The binder covers a patch of strand and loop on a bacterial DUF3892 domain-containing protein, where an accessible stretch of backbone lies beside hydrophobic side chains and the target's tail. Every structure and outcome here is computed, and none comes from a binding measurement.

The target's sequence is: MADRPVRQTGKDRDGDITSLADEGQRWSPIPKWRAIQDIENGSHTYYVPWLSGRTEIRVITTATGAKHLRTDRDATTRNNLEDLPNP

The binder, a nanobody, starts as: QVQLQESGGGLVQAGGSLKLSCTASGLTFSRVDMGWFRQIARKKREFVASISSSGSITNYLDSVKGRFIISRDDAKNTLYLQMNSLKPEDTAVYYCAAESVTGGGFYFSLELYWGQGTQVTVSS

Modelled complex:
């Protein structure tokens, strides 16, 4: 089991995470579906190494059954993956 | 080019105080989270304190809570660490860090920048 820092994300037009990355690492990049599989089967953990404190990346299932990646701070109006600044 | 420069380190007796400064250039200071880390030789850098870009959210290592105060002055592009009630175990090289996000559209990248460090030595 490897604990993987995520410093880059891919996003679609709606701002939903499509891939996780840490440039320079052999595991990087990884598509969303593989990251979800890793998390759900316990093979790897993913986190955002924010200076103010790391946030865990978790799988959230919507009411329609769709799966998304969220940080463990998403219980508030602040979502660290969605809160990464837009240029 | 991002540059961070720490100052204010030195030798101080236990129970004393120091105030560290870190000046930043090459980034939009008001838009980045900042922090302080410390390192004893041959050990990994240890988180000490952080402050959000707005200044409204601060975090501290448990062992420094109540003794250290992080602050920022966006007009001067300067980060501070007020260190009070210093203990010998606070002896370390203190590093300033800045967190920036780059990229756009369908790709975002989190970047972390470091200063050169300033030595703090607390004598017993």
């Amino acid at each position: 089991m490897a604990d993987r820092p995520v410093r880059q994300t891919g996003k679609d037009r709606d701002g939903d995470i499509t891939s996780l990355a840490d440039e320079g690492q052999r595991w990087s990049p990884i598509p969303k579906w593989r990251a979800i599989q890793d998390i759900e089967n316990g093979s790897h953990t993913y986190y955002v190494p924010w200076l103010s404190g790391r946030t865990e990346i978790r799988v959230i299932t919507t009411a329609t059954g769709a799966k998304h990646l969220r940080t463990d701070r998403d219980a508030t109006t602040r979502n660290n993956l969605e809160d990464l600044p837009n240029p | 080019q991002v540059q961070l420069q720490e100052s204010g380190g030195g030798l101080v007796q236990a129970g004393g105080s120091l105030k560290l400064s870190c000046t930043a250039s090459g980034l939009t200071f008001s838009r980045v989270d900042m922090g302080w880390f410390r390192q004893i030789a041959r050990k990994k850098r240890e988180f000490v304190a952080s402050i959000s870009s707005s200044g409204s959210i601060t975090n501290y290592l448990d062992s420094v809570k109540g003794r250290f105060i992080i602050s920022r002055d966006d007009a001067k592009n300067t980060l501070y660490l007020q260190m009070n009630s210093l203990k010998p175990e606070d002896t370390a090289v203190y590093y300033c860090a800045a967190e920036s996000v780059t990229g756009g559209g369908f790709y975002f990248s989190l970047e972390l920048y470091w200063g050169q460090g300033t030595q703090v030595t607390v004598s017993s």

Numbering runs sequentially along each chain, with no antibody scheme, and residues are the binder's unless called the target's. Initially, Phe106, Phe108 and Leu110 in CDR3 form backbone hydrogen bonds with target Lys11, Thr9 and Arg7, respectively. Phe37, Glu99 and Leu112 gather around target Leu51. Each trial mutates the working design, the best one so far.

Does tyrosine in place of Gly35 strengthen the binder's hold on the target? No, predicted binding gets weaker. Gly35, in CDR1, only grazes target Leu51, and the variant has no reliable pose. A large ring may be hard to accommodate in these surroundings.

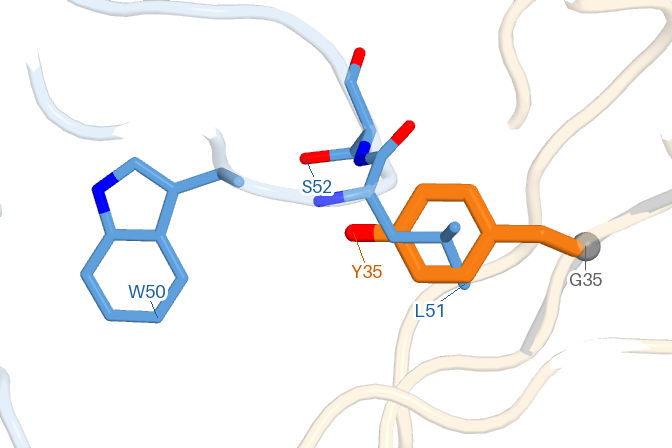
Tyrosine in place of Gly35, overlaid on the earlier pose near target Trp50, Leu51 and Ser52, with the old side chain gray, the new orange and target residues blue. The close-ups each come from a single predicted structure, whose polar contacts are dashed; the text counts only contacts that most of the models share.

How does the variant with arginine in place of Ala97 and threonine in place of Val101 bind? It is predicted to bind more weakly than the working design. In CDR3, Ala97 brushes target Leu51, and Val101 brushes target Leu84 and Pro85. Polar replacements may suit these nonpolar neighbours poorly, but the new pose is uncertain and neither mutation is tested alone.

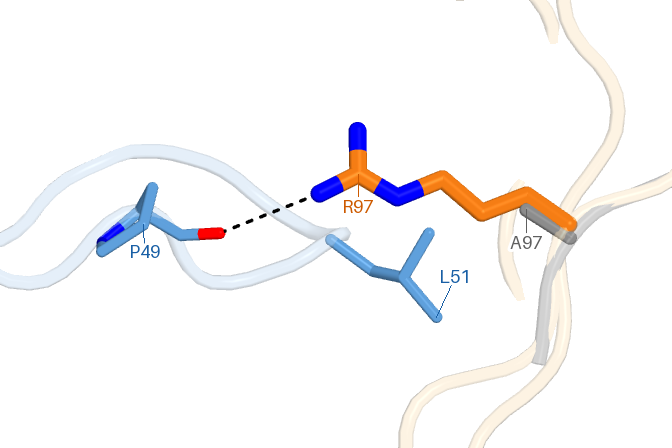
Arginine in place of Ala97, with target Pro49 and Leu51.

Is affinity lost with tyrosine in place of Gly35, threonine in place of Ile57 and tryptophan in place of Phe108? Yes, predicted affinity falls. Ile57, in CDR2, has no steady contact, whereas Phe108 rests against target Lys11, Pro85 and Asn86. The larger rings could crowd the interface, though there is no dependable pose to confirm it.

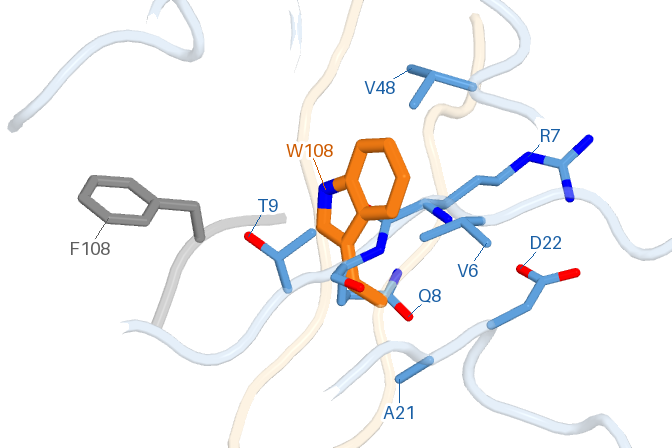
Tryptophan in place of Phe108, overlaid on the earlier pose near target Arg7, Gln8 and Thr9.

Do leucine in place of Val101, valine in place of Tyr107 and leucine in place of Phe108 strengthen the hold? No, modelled binding weakens. Tyr107 lies against target Gln8 and hydrogen-bonds to target Glu23, a bond valine's side chain cannot make. Removing aromatic surface from CDR3 may also cost packing, but the new contacts are unresolved.

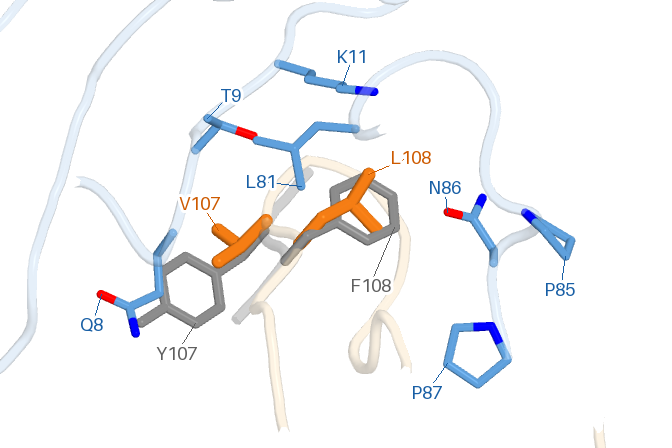
Leucine in place of Phe108 and valine in place of Tyr107, with target Gln8, Lys11 and Pro85.

How does histidine in place of Leu112 compare with the working design? It is predicted to bind more tightly, and the mutation is kept. Both side chains sit against target Leu51. Elsewhere, Phe108 gains contact with target Trp50, while hydrogen bonds from Asn59 to target Ser52 and from Ser109 to target Gln8 disappear. This exchange does not clearly explain the gain.

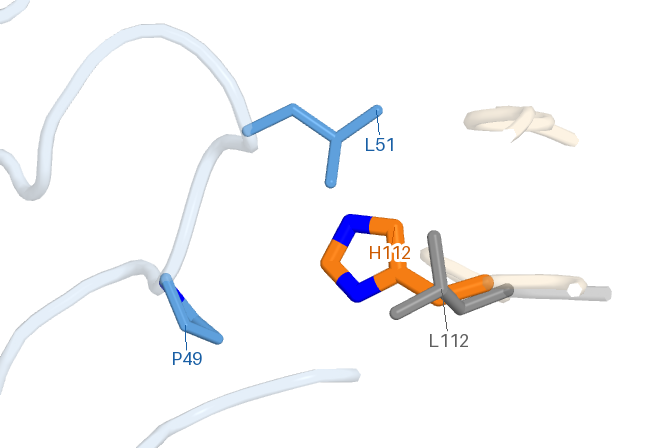
Histidine in place of Leu112, with target Pro49 and Leu51.

Does tryptophan in place of Phe108, on its own, cost affinity? Yes, computed affinity drops. Phe108 now fits against target Gln8, Thr9 and Trp50. The variant cannot be placed reliably, suggesting that the larger ring does not suit the interface as currently arranged.

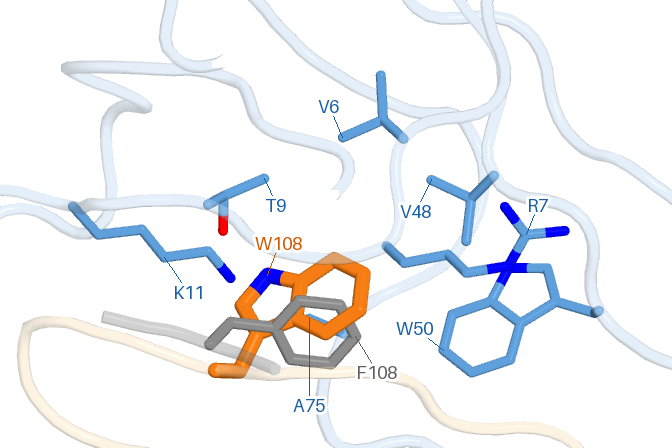
Tryptophan in place of Phe108, with target Arg7, Thr9, Val48 and Trp50.

Does asparagine in place of Thr58 tighten the hold? No, predicted binding stays roughly where it was, and Thr58 remains. Neither residue at this CDR2 position touches the target steadily. The pose shifts and Phe108 reaches target Leu81, without evident benefit.

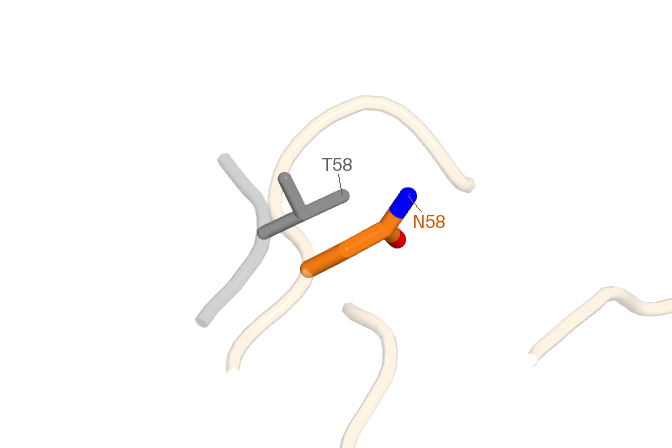
Asparagine in place of Thr58, with no target residue close enough to draw.

How does the binder fare with isoleucine in place of Tyr107 and tryptophan in place of Phe108? It is predicted to bind far more weakly than the working design. Tyr107 now only skims target Thr9, Gly10 and Lys11, while Phe108 pairs with the backbone of target Thr9. Changing both may unsettle that pairing, although the variant's pose is too uncertain to tell.

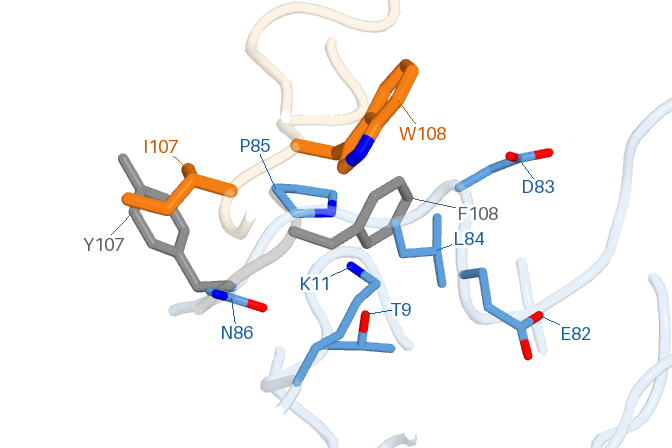
Tryptophan in place of Phe108 and isoleucine in place of Tyr107, with target Thr9, Lys11 and Leu84.

Is affinity lost with tryptophan in place of Asp33, valine in place of Glu99 and aspartate in place of Phe106? Yes, the predicted loss is large, and no trustworthy pose emerges. Asp33, in CDR1, has little contact, but Glu99 lies against target Trp50 and Leu51 and hydrogen-bonds to the latter's backbone. Phe106 covers target Asp12 and Arg13. Valine gives up the bonding group, and aspartate could be repelled by target Asp12, so several causes are plausible.

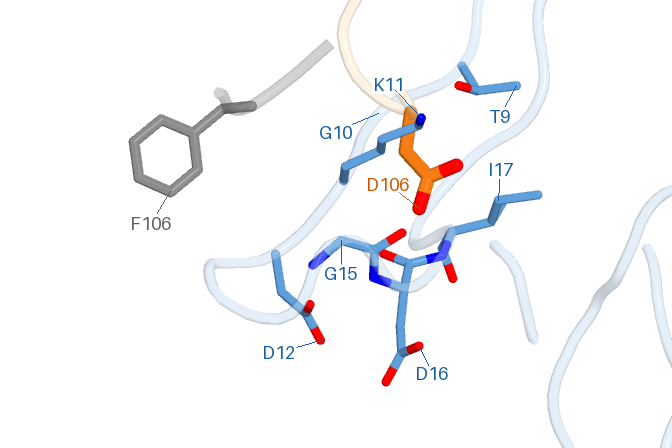
Aspartate in place of Phe106, overlaid on the earlier pose near target Lys11, Asp12 and Asp16.

Do tyrosine in place of Gly35, isoleucine in place of Tyr107 and tryptophan in place of Phe108 strengthen the hold? Yes, predicted binding strengthens, and all three join the working design. In a shifted pose, Tyr35 presses against target Leu51 and Ser52, while Ala97 leaves target Leu51. Ile107 just grazes target Thr9. Trp108 keeps the backbone pairing and extends its packing to target Arg7, Lys11 and Leu84.

The same design without Tyr35 is predicted to be far weaker, so tyrosine makes the difference here. Yet it lowers predicted binding in the starting design, both alone and with Thr57 and Trp108. The large rings probably fit only with suitable neighbours, perhaps Ile107 or His112.

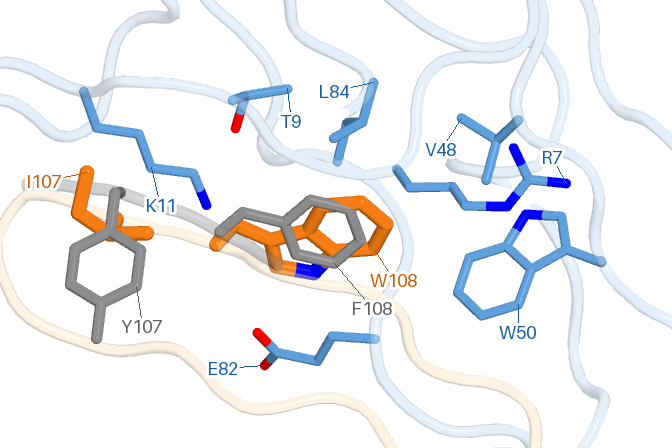
Tryptophan in place of Phe108 and isoleucine in place of Tyr107, with target Arg7, Thr9, Trp50 and Leu84.

How does arginine in place of Glu111 compare with the working design? It binds more tightly in the model and is carried forward. This CDR3 position trades a faint contact with target Gln8 for one with target Glu23. A positive charge near that acid plausibly helps, even without a steady salt bridge.

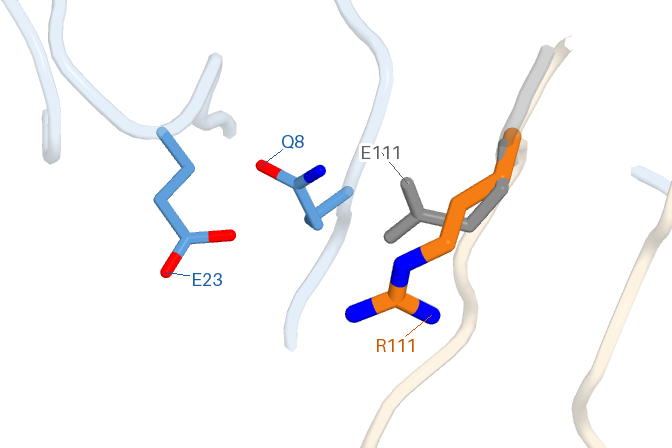
Arginine in place of Glu111, with target Gln8 and Glu23.

Do alanine in place of Asp33 and isoleucine in place of Gly103 cost affinity? No, predicted affinity rises, and both are kept. Neither old residue has a steady contact at this stage. Ala33 lightly meets target Leu81 and Leu84, and Ile103, in CDR3, settles on target Pro85. The pose shifts, with Ser53 and Ser54 of CDR2 gaining hydrogen bonds to target Asp83 and Trp108 leaving target Lys11. Nonpolar groups seem to suit the target's tail, though neither mutation can take sole credit.

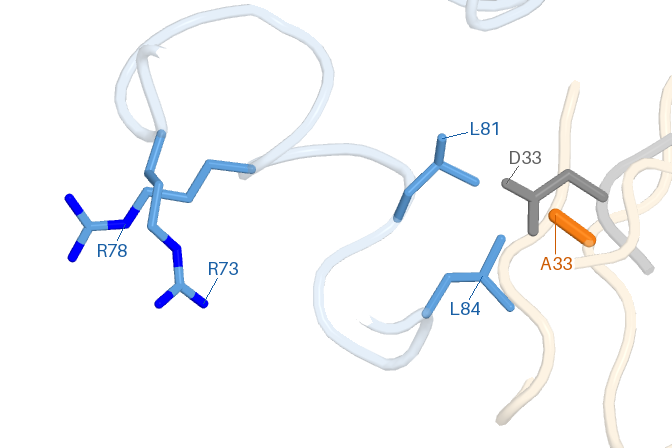
Alanine in place of Asp33, with target Arg73, Arg78, Leu81 and Leu84.

Do glycine in place of Tyr35 and aspartate in place of Glu99 improve the grip? No, modelled binding becomes much weaker, with no settled pose. Glycine removes a side chain that now both packs and hydrogen-bonds to the backbone of target Ser52. Aspartate preserves Glu99's charge but may be too short to reach the backbone of target Leu51.

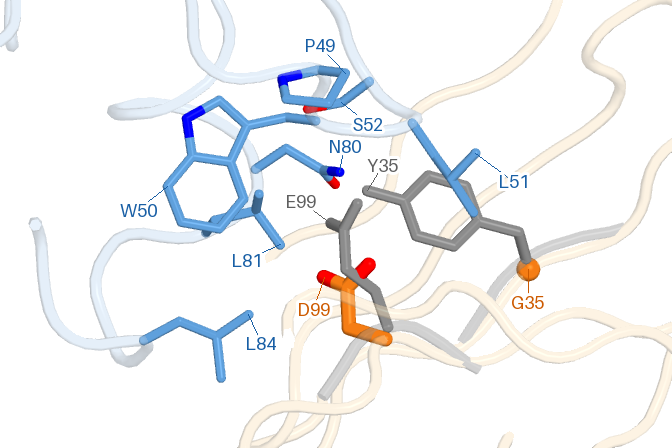
Aspartate in place of Glu99 and glycine in place of Tyr35, overlaid on the earlier pose near target Trp50, Leu51 and Ser52.

How does the variant with aspartate in place of Leu110 bind? It is predicted to bind far more weakly than the working design. Leu110 pairs with the backbone of target Arg7 and nestles among target Arg7, Pro49 and Trp50. The new pose is unresolved, but burying a charge there probably costs more than attraction to the arginine repays.

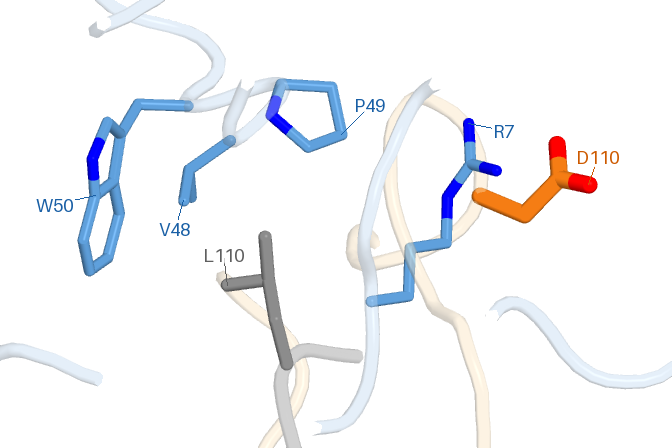
Aspartate in place of Leu110, overlaid on the earlier pose near target Arg7, Pro49 and Trp50.

Does threonine in place of Ile57 lose affinity? Yes, computed affinity declines. Packing against target Glu82 gives way to a hydrogen bond with target Asn80. Meanwhile Tyr35, Ser54 and Trp108 lose hydrogen bonds to target Ser52, Asp83 and Pro85, respectively, though Trp108 regains target Lys11. The losses apparently outweigh the gains.

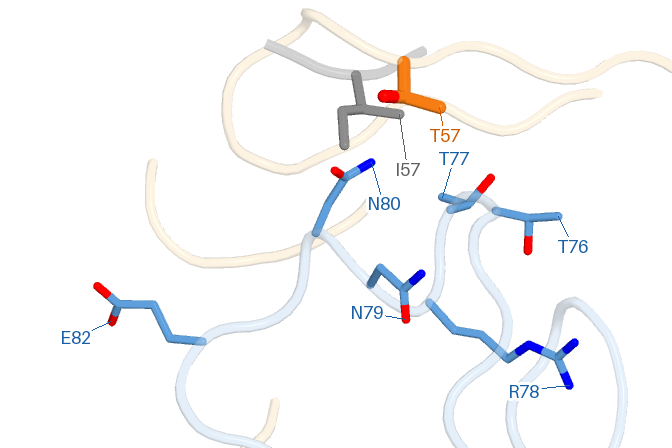
Threonine in place of Ile57, with target Asn80 and Glu82.

Does tryptophan in place of Phe106 strengthen the hold? No, predicted binding gets weaker. Either residue pairs with the backbone of target Lys11 and covers target Lys11, Asp12 and Arg13, so local contacts offer no explanation. The cost may be indirect, since Tyr35 loses its bond to target Ser52 and Trp108 leaves target Val48.

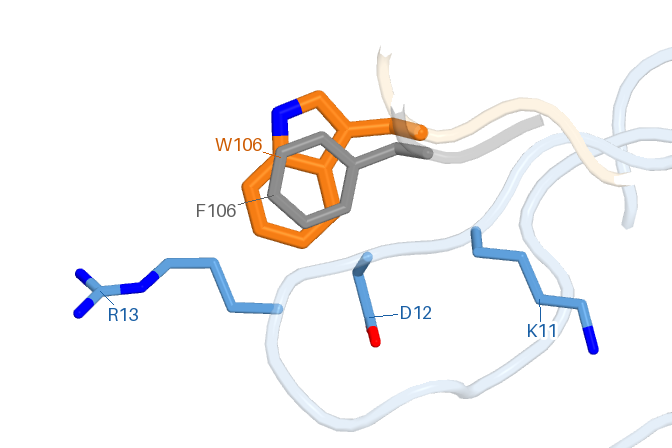
Tryptophan in place of Phe106, with target Lys11, Asp12 and Arg13.

How does the binder fare with methionine in place of Phe106 and lysine in place of Leu110? Its predicted binding is far weaker than the working design's, and its placement is uncertain. Methionine removes the ring over target Asp12 and Arg13, while lysine brings charge to the position facing target Pro49 and Trp50. Either could be responsible.

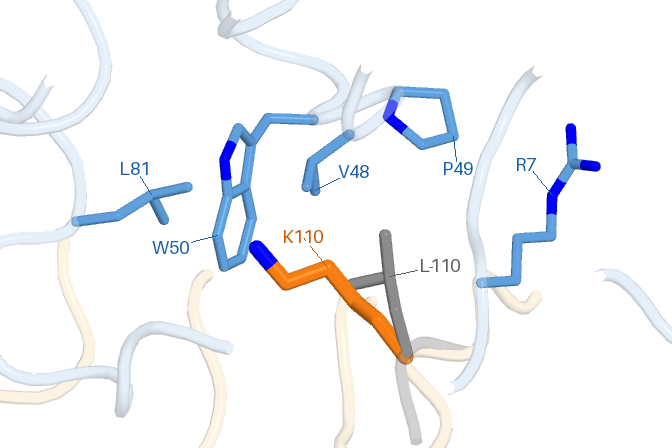
Lysine in place of Leu110, overlaid on the earlier pose near target Arg7, Pro49 and Trp50.

Is affinity lost with glycine in place of Tyr35 and phenylalanine in place of Trp108? Yes, predicted affinity falls sharply, leaving no reliable pose. Trp108 now spans target Arg7, Gln8, Val48, Trp50, Asn86 and Pro87, and hydrogen-bonds to the backbone of target Pro85 and Asn86. Restoring the smaller starting residues probably leaves gaps both there and beside target Leu51.

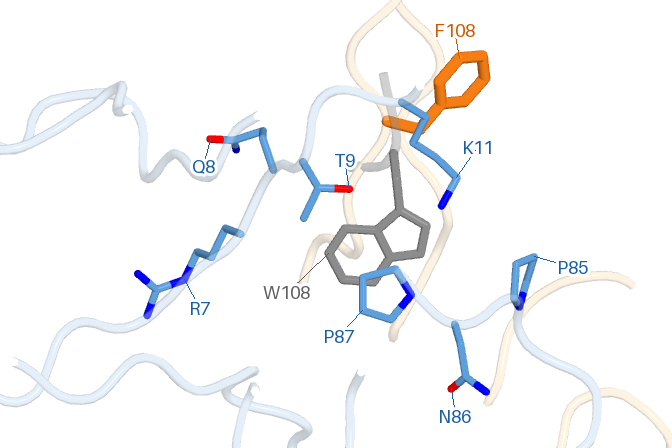
Phenylalanine in place of Trp108, overlaid on the earlier pose near target Arg7, Pro85, Asn86 and Pro87.

The best design overall carries Ala33, Tyr35, Ile103, Ile107, Trp108, Arg111 and His112, and is predicted to bind far better than the start, with a confidently modelled interface.

Its sequence is: QVQLQESGGGLVQAGGSLKLSCTASGLTFSRVAMYWFRQIARKKREFVASISSSGSITNYLDSVKGRFIISRDDAKNTLYLQMNSLKPEDTAVYYCAAESVTIGGFIWSLRHYWGQGTQVTVSS

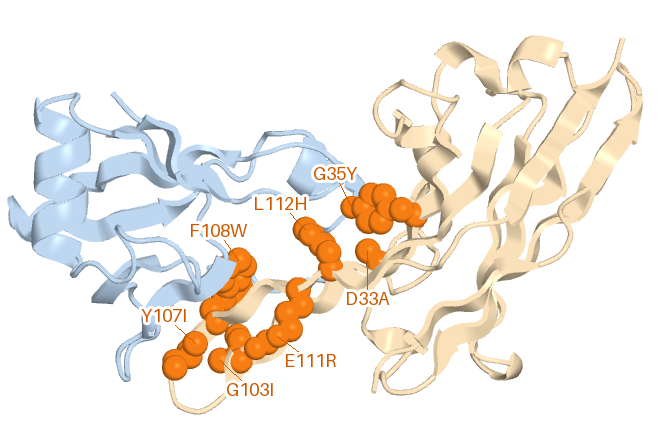
The whole final complex, with the target pale blue, the binder pale orange and side chains that differ from the start as orange spheres.

The predictions favor a CDR3 that pairs its backbone with target Arg7, Thr9 and Lys11. Along it they prefer phenylalanine at 106, hydrophobic leucine at 110 and tryptophan at 108, the last only in the company of Tyr35, Ile107 and His112. Around target Leu51 they favor the rings of Tyr35, Phe37, His112 and Trp114, with Glu99 reaching the backbone. The target's tail is best met by nonpolar residues at 33, 57, 101 and 103 and by serines at 53 and 54 bonding to target Asp83, while arginine at 111 suits nearby target Glu23.

They argue against charge at 110, a larger ring at 106, threonine at 57, and shrinking Tyr35 together with Glu99 or Trp108. Bulky residues at 35 and 108 are best judged in combination, since each lowers predicted binding when introduced alone.